Student: The target is a rhodanese domain-containing protein from Eubacteriales. The site spans its N-terminal helical region and nearby strands and loops, and the binder is a nanobody.

The target sequence is: MGIFDRFKVLTVNDAINESRTDKNAVLIDIRAKDVYKRGYISGSINIPMTQLELIEKRVPDKEKKIYIVGSYDNEPKKAAKKLKKMGYENAIPGGRMEEHEGPLKKMK

The starting nanobody is: QLQLVESGGGLVQAGGSMRLSCAASGTISLLIMGWHRQAPGKQRELVAKIIGNTINYDDSVKGRFTISRDNTKNTVYLQMNSLKVEDTAVYYCAAINPVGPSEVYWGQGTQVTVSS

Backbone model:
Amino acid sequence: MGIFDRFKVLTVNDAINESRTDKNAVLIDIRAKDVYKRGYISGSINIPMTQLELIEKRVPDKEKKIYIVGSYDNEPKKAAKKLKKMGYENAIPGGRMEEHEGPLKKMK
Amino acid sequence: QLQLVESGGGLVQAGGSMRLSCAASGTISLLIMGWHRQAPGKQRELVAKIIGNTINYDDSVKGRFTISRDNTKNTVYLQMNSLKVEDTAVYYCAAINPVGPSEVYWGQGTQVTVSS
């Protein structure tokens, strides 16, 4: 990546921190449901990339800041652009879970 | 187009302090904001960035520099303490919309000169 890449991107840790310190923010994980269940960030909401329309039920307040984490296969920037077209102007790409090295929760 | 104007640079003795300001012509609350610097003969480098409440610093300035912002004034600050001769550079304010085009908005820069 170029010399400004650190400036242009948020990491998964940045997105986590924002979702926990800003009560007007939510953290959305766009990975498939089965992948999410095997390891997810506490407090995140799973809305798979193929089902982004579910955001209208899960996060009806379109003024919320939406921090998006995904995968190499489910690119957060592409999801942010789709959500913006749906009226979520505050959608912000956060990073890819493959790059996260911190603790994750599992569903049983 | 977002306009950024830096101020606050000048001459300071080593060990001293200086505060830079960056006034933006529009809303900055959803932008990644940052300070970069370019020393003579070197490439421009990221010093600090802020988005929301999240802050990242280059290792060379940790513990000495503090980035902050005031979204109601559309202004970003860089408080520089314990200045070293190595901090001498032109300091640039920068902004990018993380969702939109990958265009970085730059200020014109302000010179910081640290004398021994």

How should I read the comparisons?

Tutor: Every structure here is computed, and every gain, loss or tie is an estimate rather than a measurement. Each candidate is made from the baseline, the best design so far, and compared with it. Numbering runs sequentially along each chain, not by an antibody scheme.

Student: What does A95Y, in CDR3, do?

Tutor: Predicted affinity stays about the same, and the baseline stands. Ala95 only grazes the target's Phe7, and so does tyrosine. The much larger side chain apparently adds little to the interface.

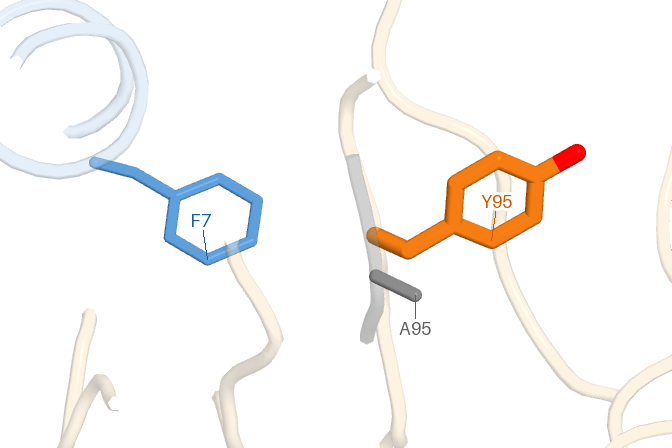
Mutation A95Y is shown with the old side chain in gray, the new one in orange and target Phe7 in blue. Throughout, dashed lines are the polar contacts of just the one model drawn; the text goes by what most predictions agree on, which may be fewer bonds.

Student: And K49S, in CDR2?

Tutor: Predicted affinity falls sharply. Lys49 hydrogen-bonds to the target's backbone at Arg6 and Val9 and lies against its Phe7. Serine is probably too short to do either job, and the candidate has no reliable binding arrangement.

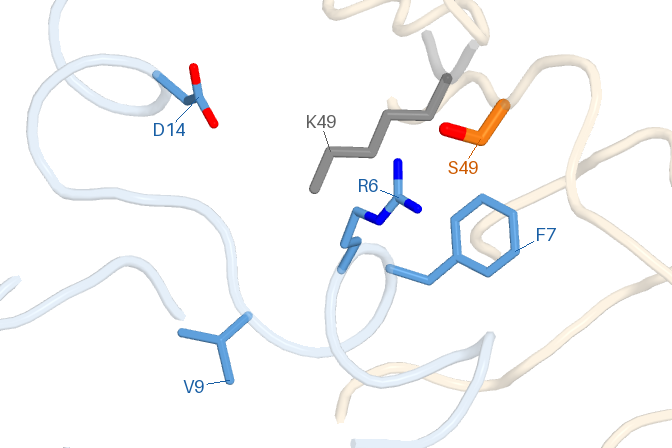
Mutation K49S is shown with target Arg6, Phe7, Val9 and Asp14.

Student: What about I32E, in CDR1?

Tutor: It is predicted to be very damaging. Ile32 rests against the target's Phe7, Lys8 and Leu10. With glutamate the complex cannot be modelled confidently, plausibly because burying a charge beside phenylalanine and leucine costs more than the nearby lysine can repay.

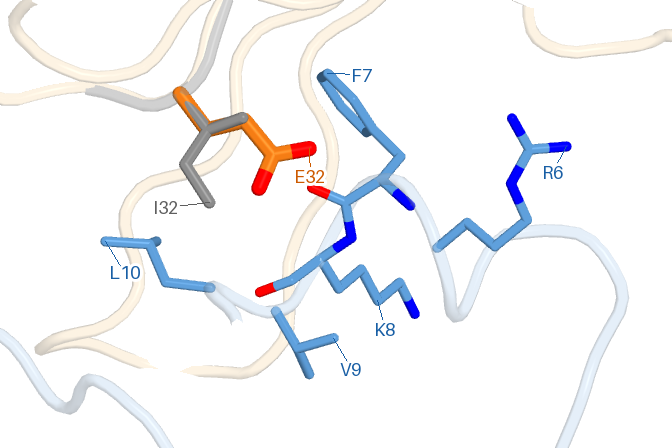
The I32E candidate is laid onto the baseline's pose beside target Arg6, Phe7, Lys8, Val9 and Leu10.

Student: How does G100F, in CDR3, fare?

Tutor: It is predicted to be tolerated, with no real gain, so glycine stays. Gly100 skims the target's Lys77, whereas phenylalanine lies against its Lys81. The binder's Pro101 now meets target Lys77, but its Val99 leaves target Ala80, and these exchanges may cancel.

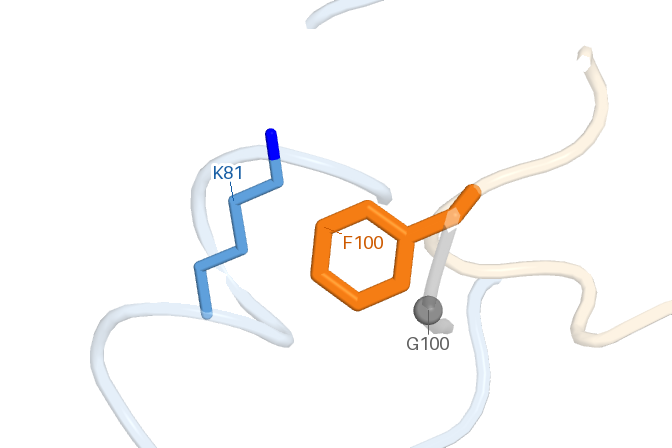
Mutation G100F appears beside target Lys81.

Student: What happens with I32L?

Tutor: The modelled interaction gets weaker, and the nanobody's placement becomes uncertain. Leucine is also hydrophobic but branches farther from the backbone. Taken with the glutamate result, this suggests that the target's surface at Phe7, Lys8 and Leu10 favors isoleucine's shape as well as its nonpolar character.

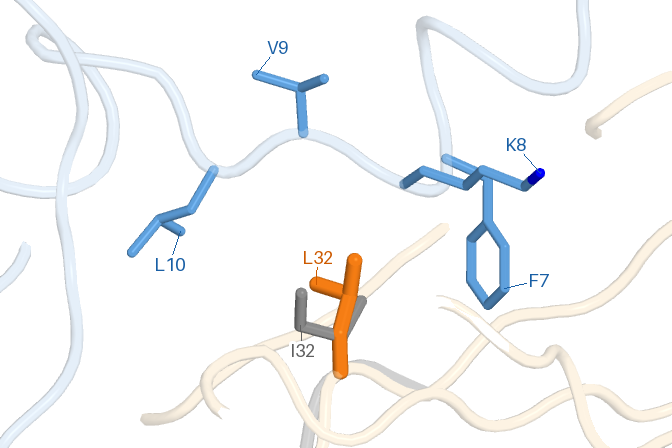
Mutation I32L is shown with target Phe7, Lys8, Val9 and Leu10.

Student: And K49M?

Tutor: It is predicted to weaken binding, though less than serine does. No trustworthy pose emerges, but chemistry offers a possible reason: methionine keeps a long chain that could cover the target's Phe7, yet lacks the amino group that bonds to the backbone of target Arg6 and Val9.

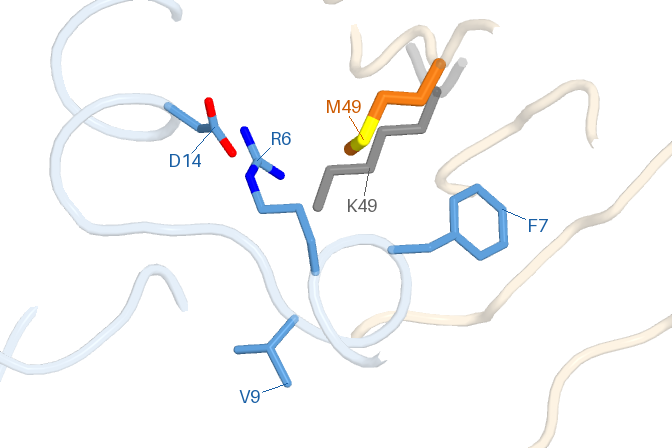
Mutation K49M appears with target Arg6, Phe7, Val9 and Asp14.

Student: What does N53D do in CDR2?

Tutor: Predicted affinity drops steeply. Asn53 bonds through its backbone to the target's Glu18 and also hydrogen-bonds to the backbone of target Thr21. Aspartate has a similar shape, but its side chain cannot donate a hydrogen bond, and it brings negative charge near the target's Glu18 and Asp22. Either could explain why no dependable complex is predicted.

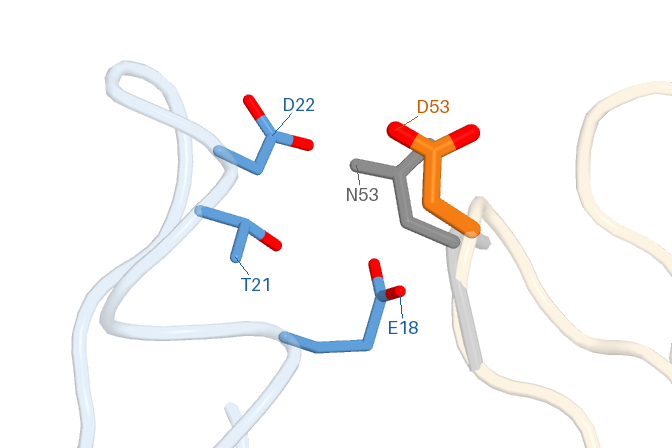
Mutation N53D is shown with target Glu18, Thr21 and Asp22.

Student: How about I96D, in CDR3?

Tutor: The modelled interaction gets far weaker, with no settled pose. Ile96 sits against the target's Phe7 and Lys8. Aspartate might seem a good partner for that lysine, but it probably strips nonpolar cover from the phenylalanine ring and puts a charge there instead.

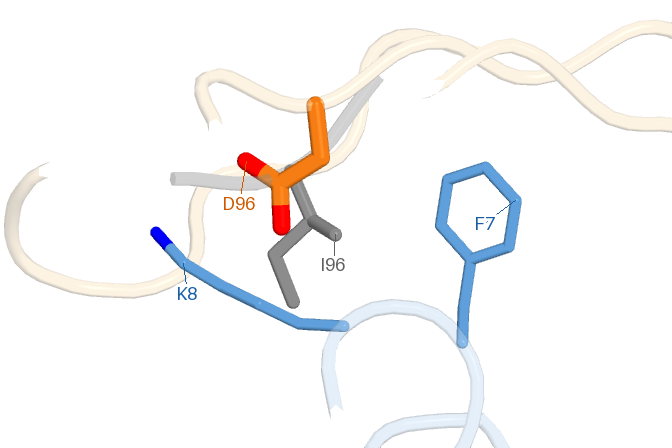
Mutation I96D appears beside target Phe7 and Lys8.

Student: And G34A, in CDR1?

Tutor: It is predicted to be damaging, so the starting design is still the baseline. Gly34 just brushes the target's Phe7, and with alanine the docking becomes doubtful. Having no side chain here may leave room for the ring, which even a methyl group could crowd.

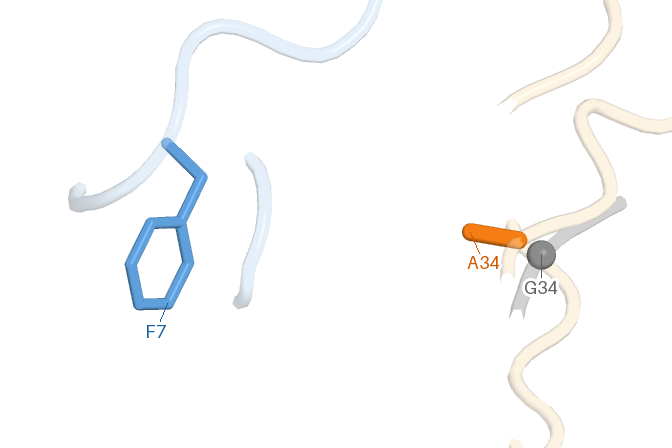
Mutation G34A is shown next to target Phe7.

Student: What about G52N, in CDR2?

Tutor: Predicted affinity rises greatly, and this candidate becomes the baseline. Gly52 hardly reaches the target's Glu18, whereas Asn52 hydrogen-bonds to it through both backbone and side chain. The binder's Ile51 also settles against target Asp14 and Glu18, and its Asn53 gains a backbone bond to target Asn17. Binder Leu30 and Val99 lose their contacts with target Asn90 and Ala80, respectively, but a better-seated CDR2 seems to outweigh that.

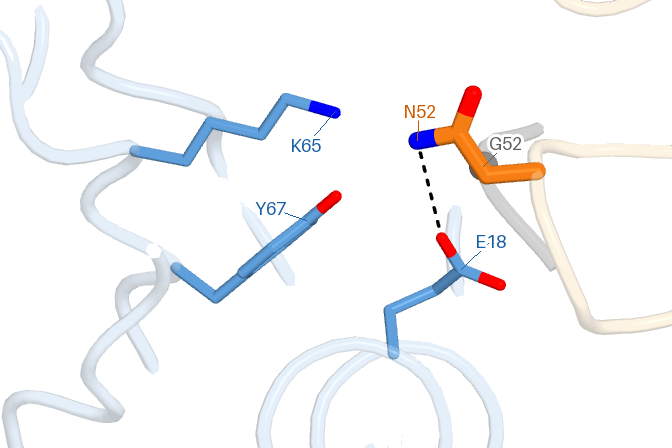
Mutation G52N is shown with target Glu18, Lys65 and Tyr67.

Student: How does P98L, in CDR3, compare?

Tutor: Predicted affinity falls, so proline stays. In this baseline Pro98 lightly touches the target's Ile92 and Pro93. Leucine presses against Ile92, while binder Leu30 and Ile32 gain contacts with target Lys65 and Lys8. The contacts do not explain the loss; perhaps proline's rigidity helps shape the loop.

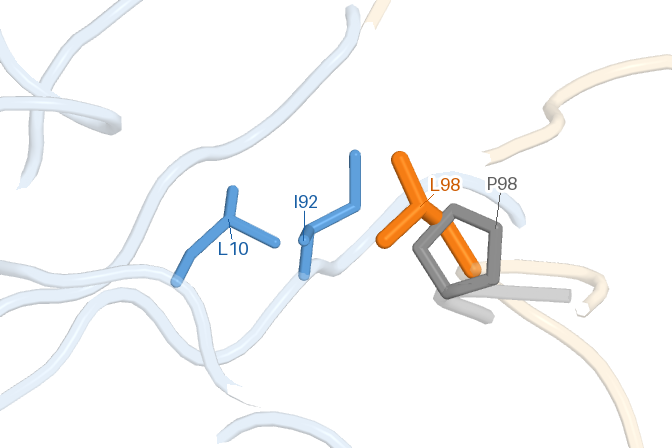
Mutation P98L appears with target Leu10 and Ile92.

Student: What happens with I96Y?

Tutor: It is predicted to strengthen binding, and it joins G52N in the baseline. Tyrosine lies against the same target residues as isoleucine, Phe7 and Lys8. In addition, the backbone of binder Ser102 bonds to target Lys8, and binder Asn53 bonds to the backbone of target Thr21. A broad ring may cover phenylalanine and lysine's carbon chain better than isoleucine, and far better than aspartate.

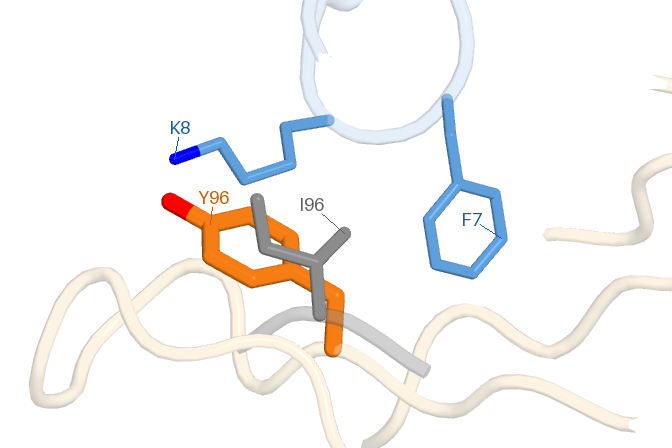
Mutation I96Y is shown beside target Phe7 and Lys8.

Student: And A94F, at the base of CDR3?

Tutor: It is predicted to weaken binding severely. Ala94 already touches the target's Phe7 with only a methyl group, so a second ring probably has nowhere to fit. The candidate has no convincing pose, and alanine stays.

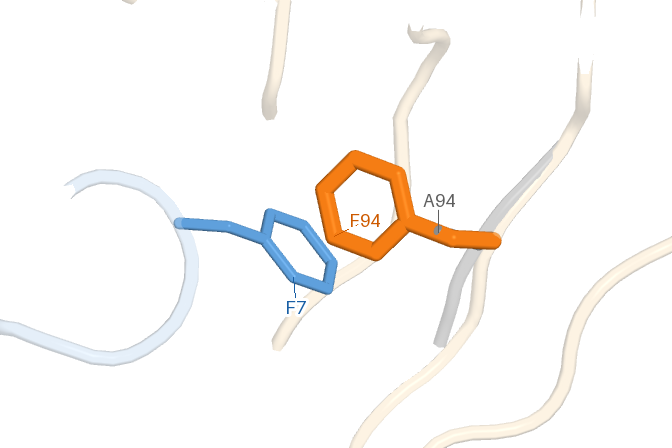
The A94F candidate is laid onto the baseline's pose beside target Phe7.

Student: What does S102G do in CDR3?

Tutor: The modelled interaction is essentially unchanged, and the baseline keeps serine. The hydrogen bond to the target's Lys8 comes from this position's backbone, so glycine makes it too.

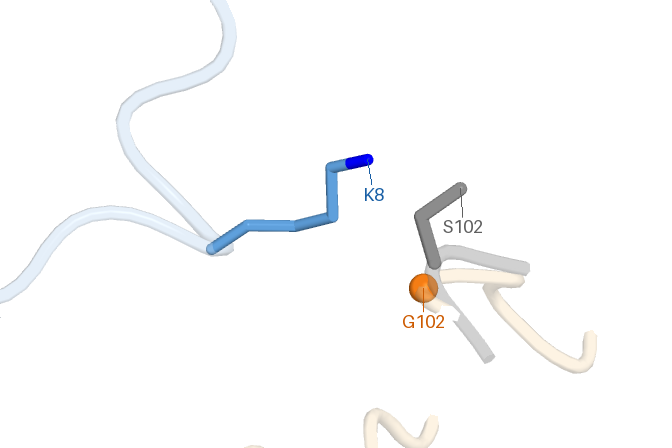
Mutation S102G appears next to target Lys8.

Student: How about N52L?

Tutor: Predicted affinity falls a long way, so asparagine stays. The hydrogen bonds from position 52 to the target's Glu18 disappear, and the nanobody shifts, placing leucine against target Ile92. Binder Ile51 leaves target Asp14 and Glu18, and binder Lys49 loses a bond to the backbone of target Phe7. New contacts, including a bond from binder Tyr96 to target Lys77, apparently cannot compensate. The acidic helix face seems to prefer a polar partner here.

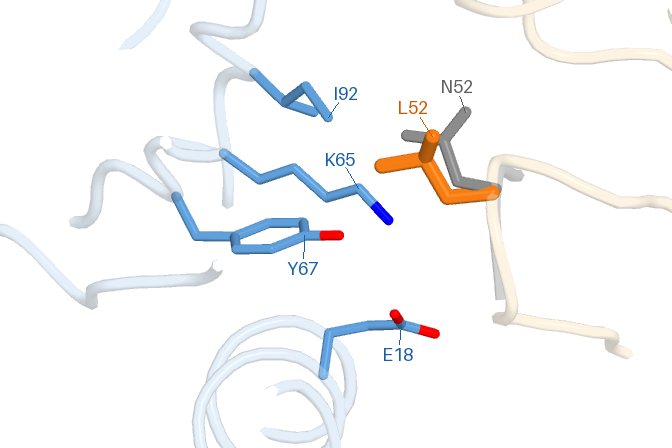
Mutation N52L is shown with target Glu18, Lys65, Tyr67 and Ile92, with the old binder laid onto the new pose.

Student: And V99Q, in CDR3?

Tutor: It is predicted to be advantageous and is carried into the baseline. By this stage Val99 rests against the target's Asn90 and Ile92. Glutamine instead hydrogen-bonds to the backbone of target Glu89 and Ala91, and binder Ile32 gains contact with target Leu10. Some hydrogen bonds are lost: those from the binder's Lys49, Asn52 and Asn53 side chains to the target's Phe7 backbone, Glu18 and Thr21 backbone, respectively. Reaching exposed backbone with a longer, polar side chain appears to be worth that trade.

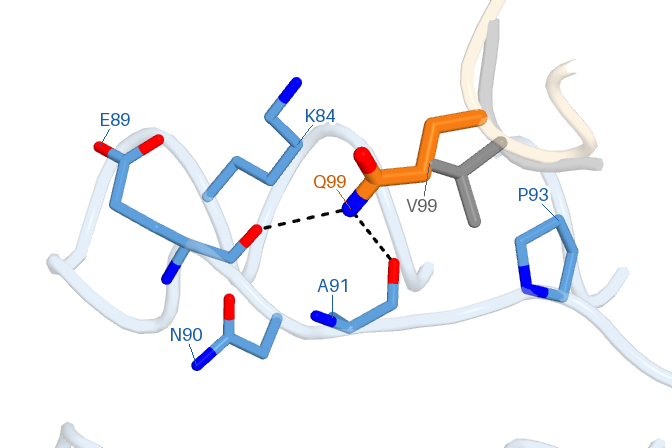
Mutation V99Q is shown with target Lys84, Glu89, Asn90, Ala91 and Pro93, with the old binder laid onto the new pose.

Student: What about T54E, in CDR2?

Tutor: The modelled interaction becomes much weaker, so threonine stays. Thr54 nestles against the target's Asp14 and Glu18 and hydrogen-bonds to its Asn17 and Glu18. Glutamate gives no credible pose, probably because it is too long for this network and is repelled by both acids.

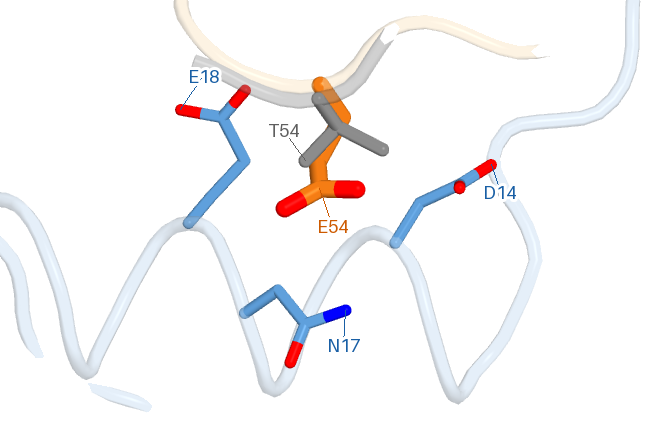
Mutation T54E appears with target Asp14, Asn17 and Glu18.

Student: What does S102G do on the baseline that includes V99Q?

Tutor: Predicted affinity again holds about level, and serine is kept. Both residues make the backbone bond to the target's Lys8, which suggests that the hydroxyl contributes little in either setting.

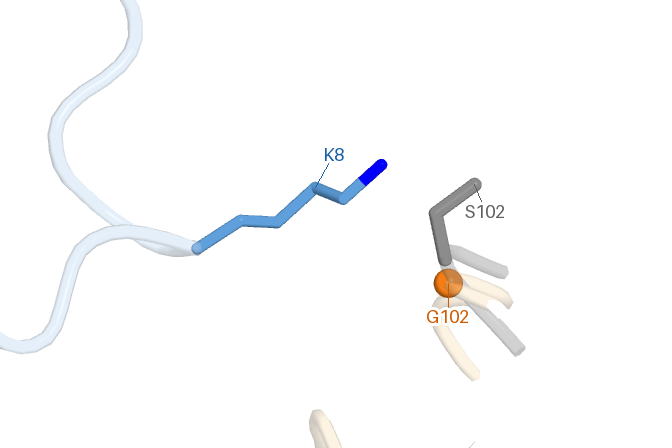
Mutation S102G is shown beside target Lys8.

Student: Which design is best overall?

Tutor: The one carrying G52N, I96Y and V99Q. Its predicted binding is far stronger than the starting design's, and its interface is modelled with confidence.

Its sequence is: QLQLVESGGGLVQAGGSMRLSCAASGTISLLIMGWHRQAPGKQRELVAKIINNTINYDDSVKGRFTISRDNTKNTVYLQMNSLKVEDTAVYYCAAYNPQGPSEVYWGQGTQVTVSS

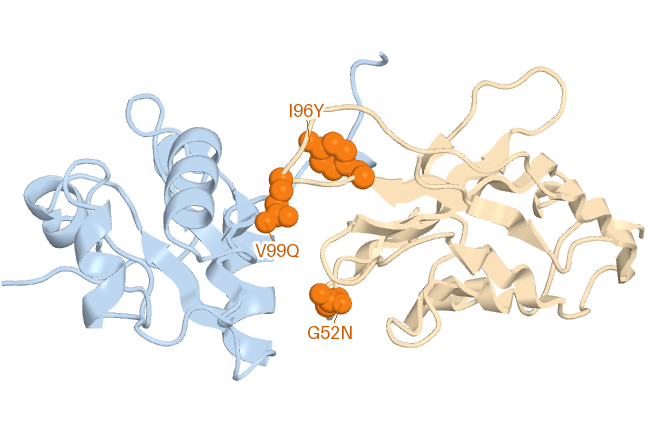
The whole final complex has the target in pale blue, the binder in pale orange and the side chains changed by G52N, I96Y and V99Q as orange spheres.

Student: So what does this target want from a binder?

Tutor: The predictions favor, first, a close-fitting, largely nonpolar enclosure for the target's Phe7. The binder's Ile32, Ala94, Tyr96 and Val104 form it together with framework His36 and Leu46, although those last two and Val104 are untested. Isoleucine is preferred at 32 and tyrosine at 96, while Gly34 and Ala94 do best staying small. Binder Lys49 seems to need both its length and its amino group to reach the target's backbone.

Second, they favor neutral hydrogen-bonding residues in CDR2, namely Asn52, Asn53 and Thr54, facing the target helix that carries Asp14, Asn17, Glu18 and Thr21. Third, in CDR3 they favor keeping Pro98 and using Gln99 to reach the target's backbone at Glu89 and Ala91. Binder positions 95, 100 and 102 appear indifferent to the mutations tried.

In the binder, the predictions argue against acids at 32 and 96, beside the target's phenylalanine, and at 53 and 54, opposite its acidic helix. They also disfavor leucine at 52, serine or methionine at 49, and extra bulk at 34 or 94.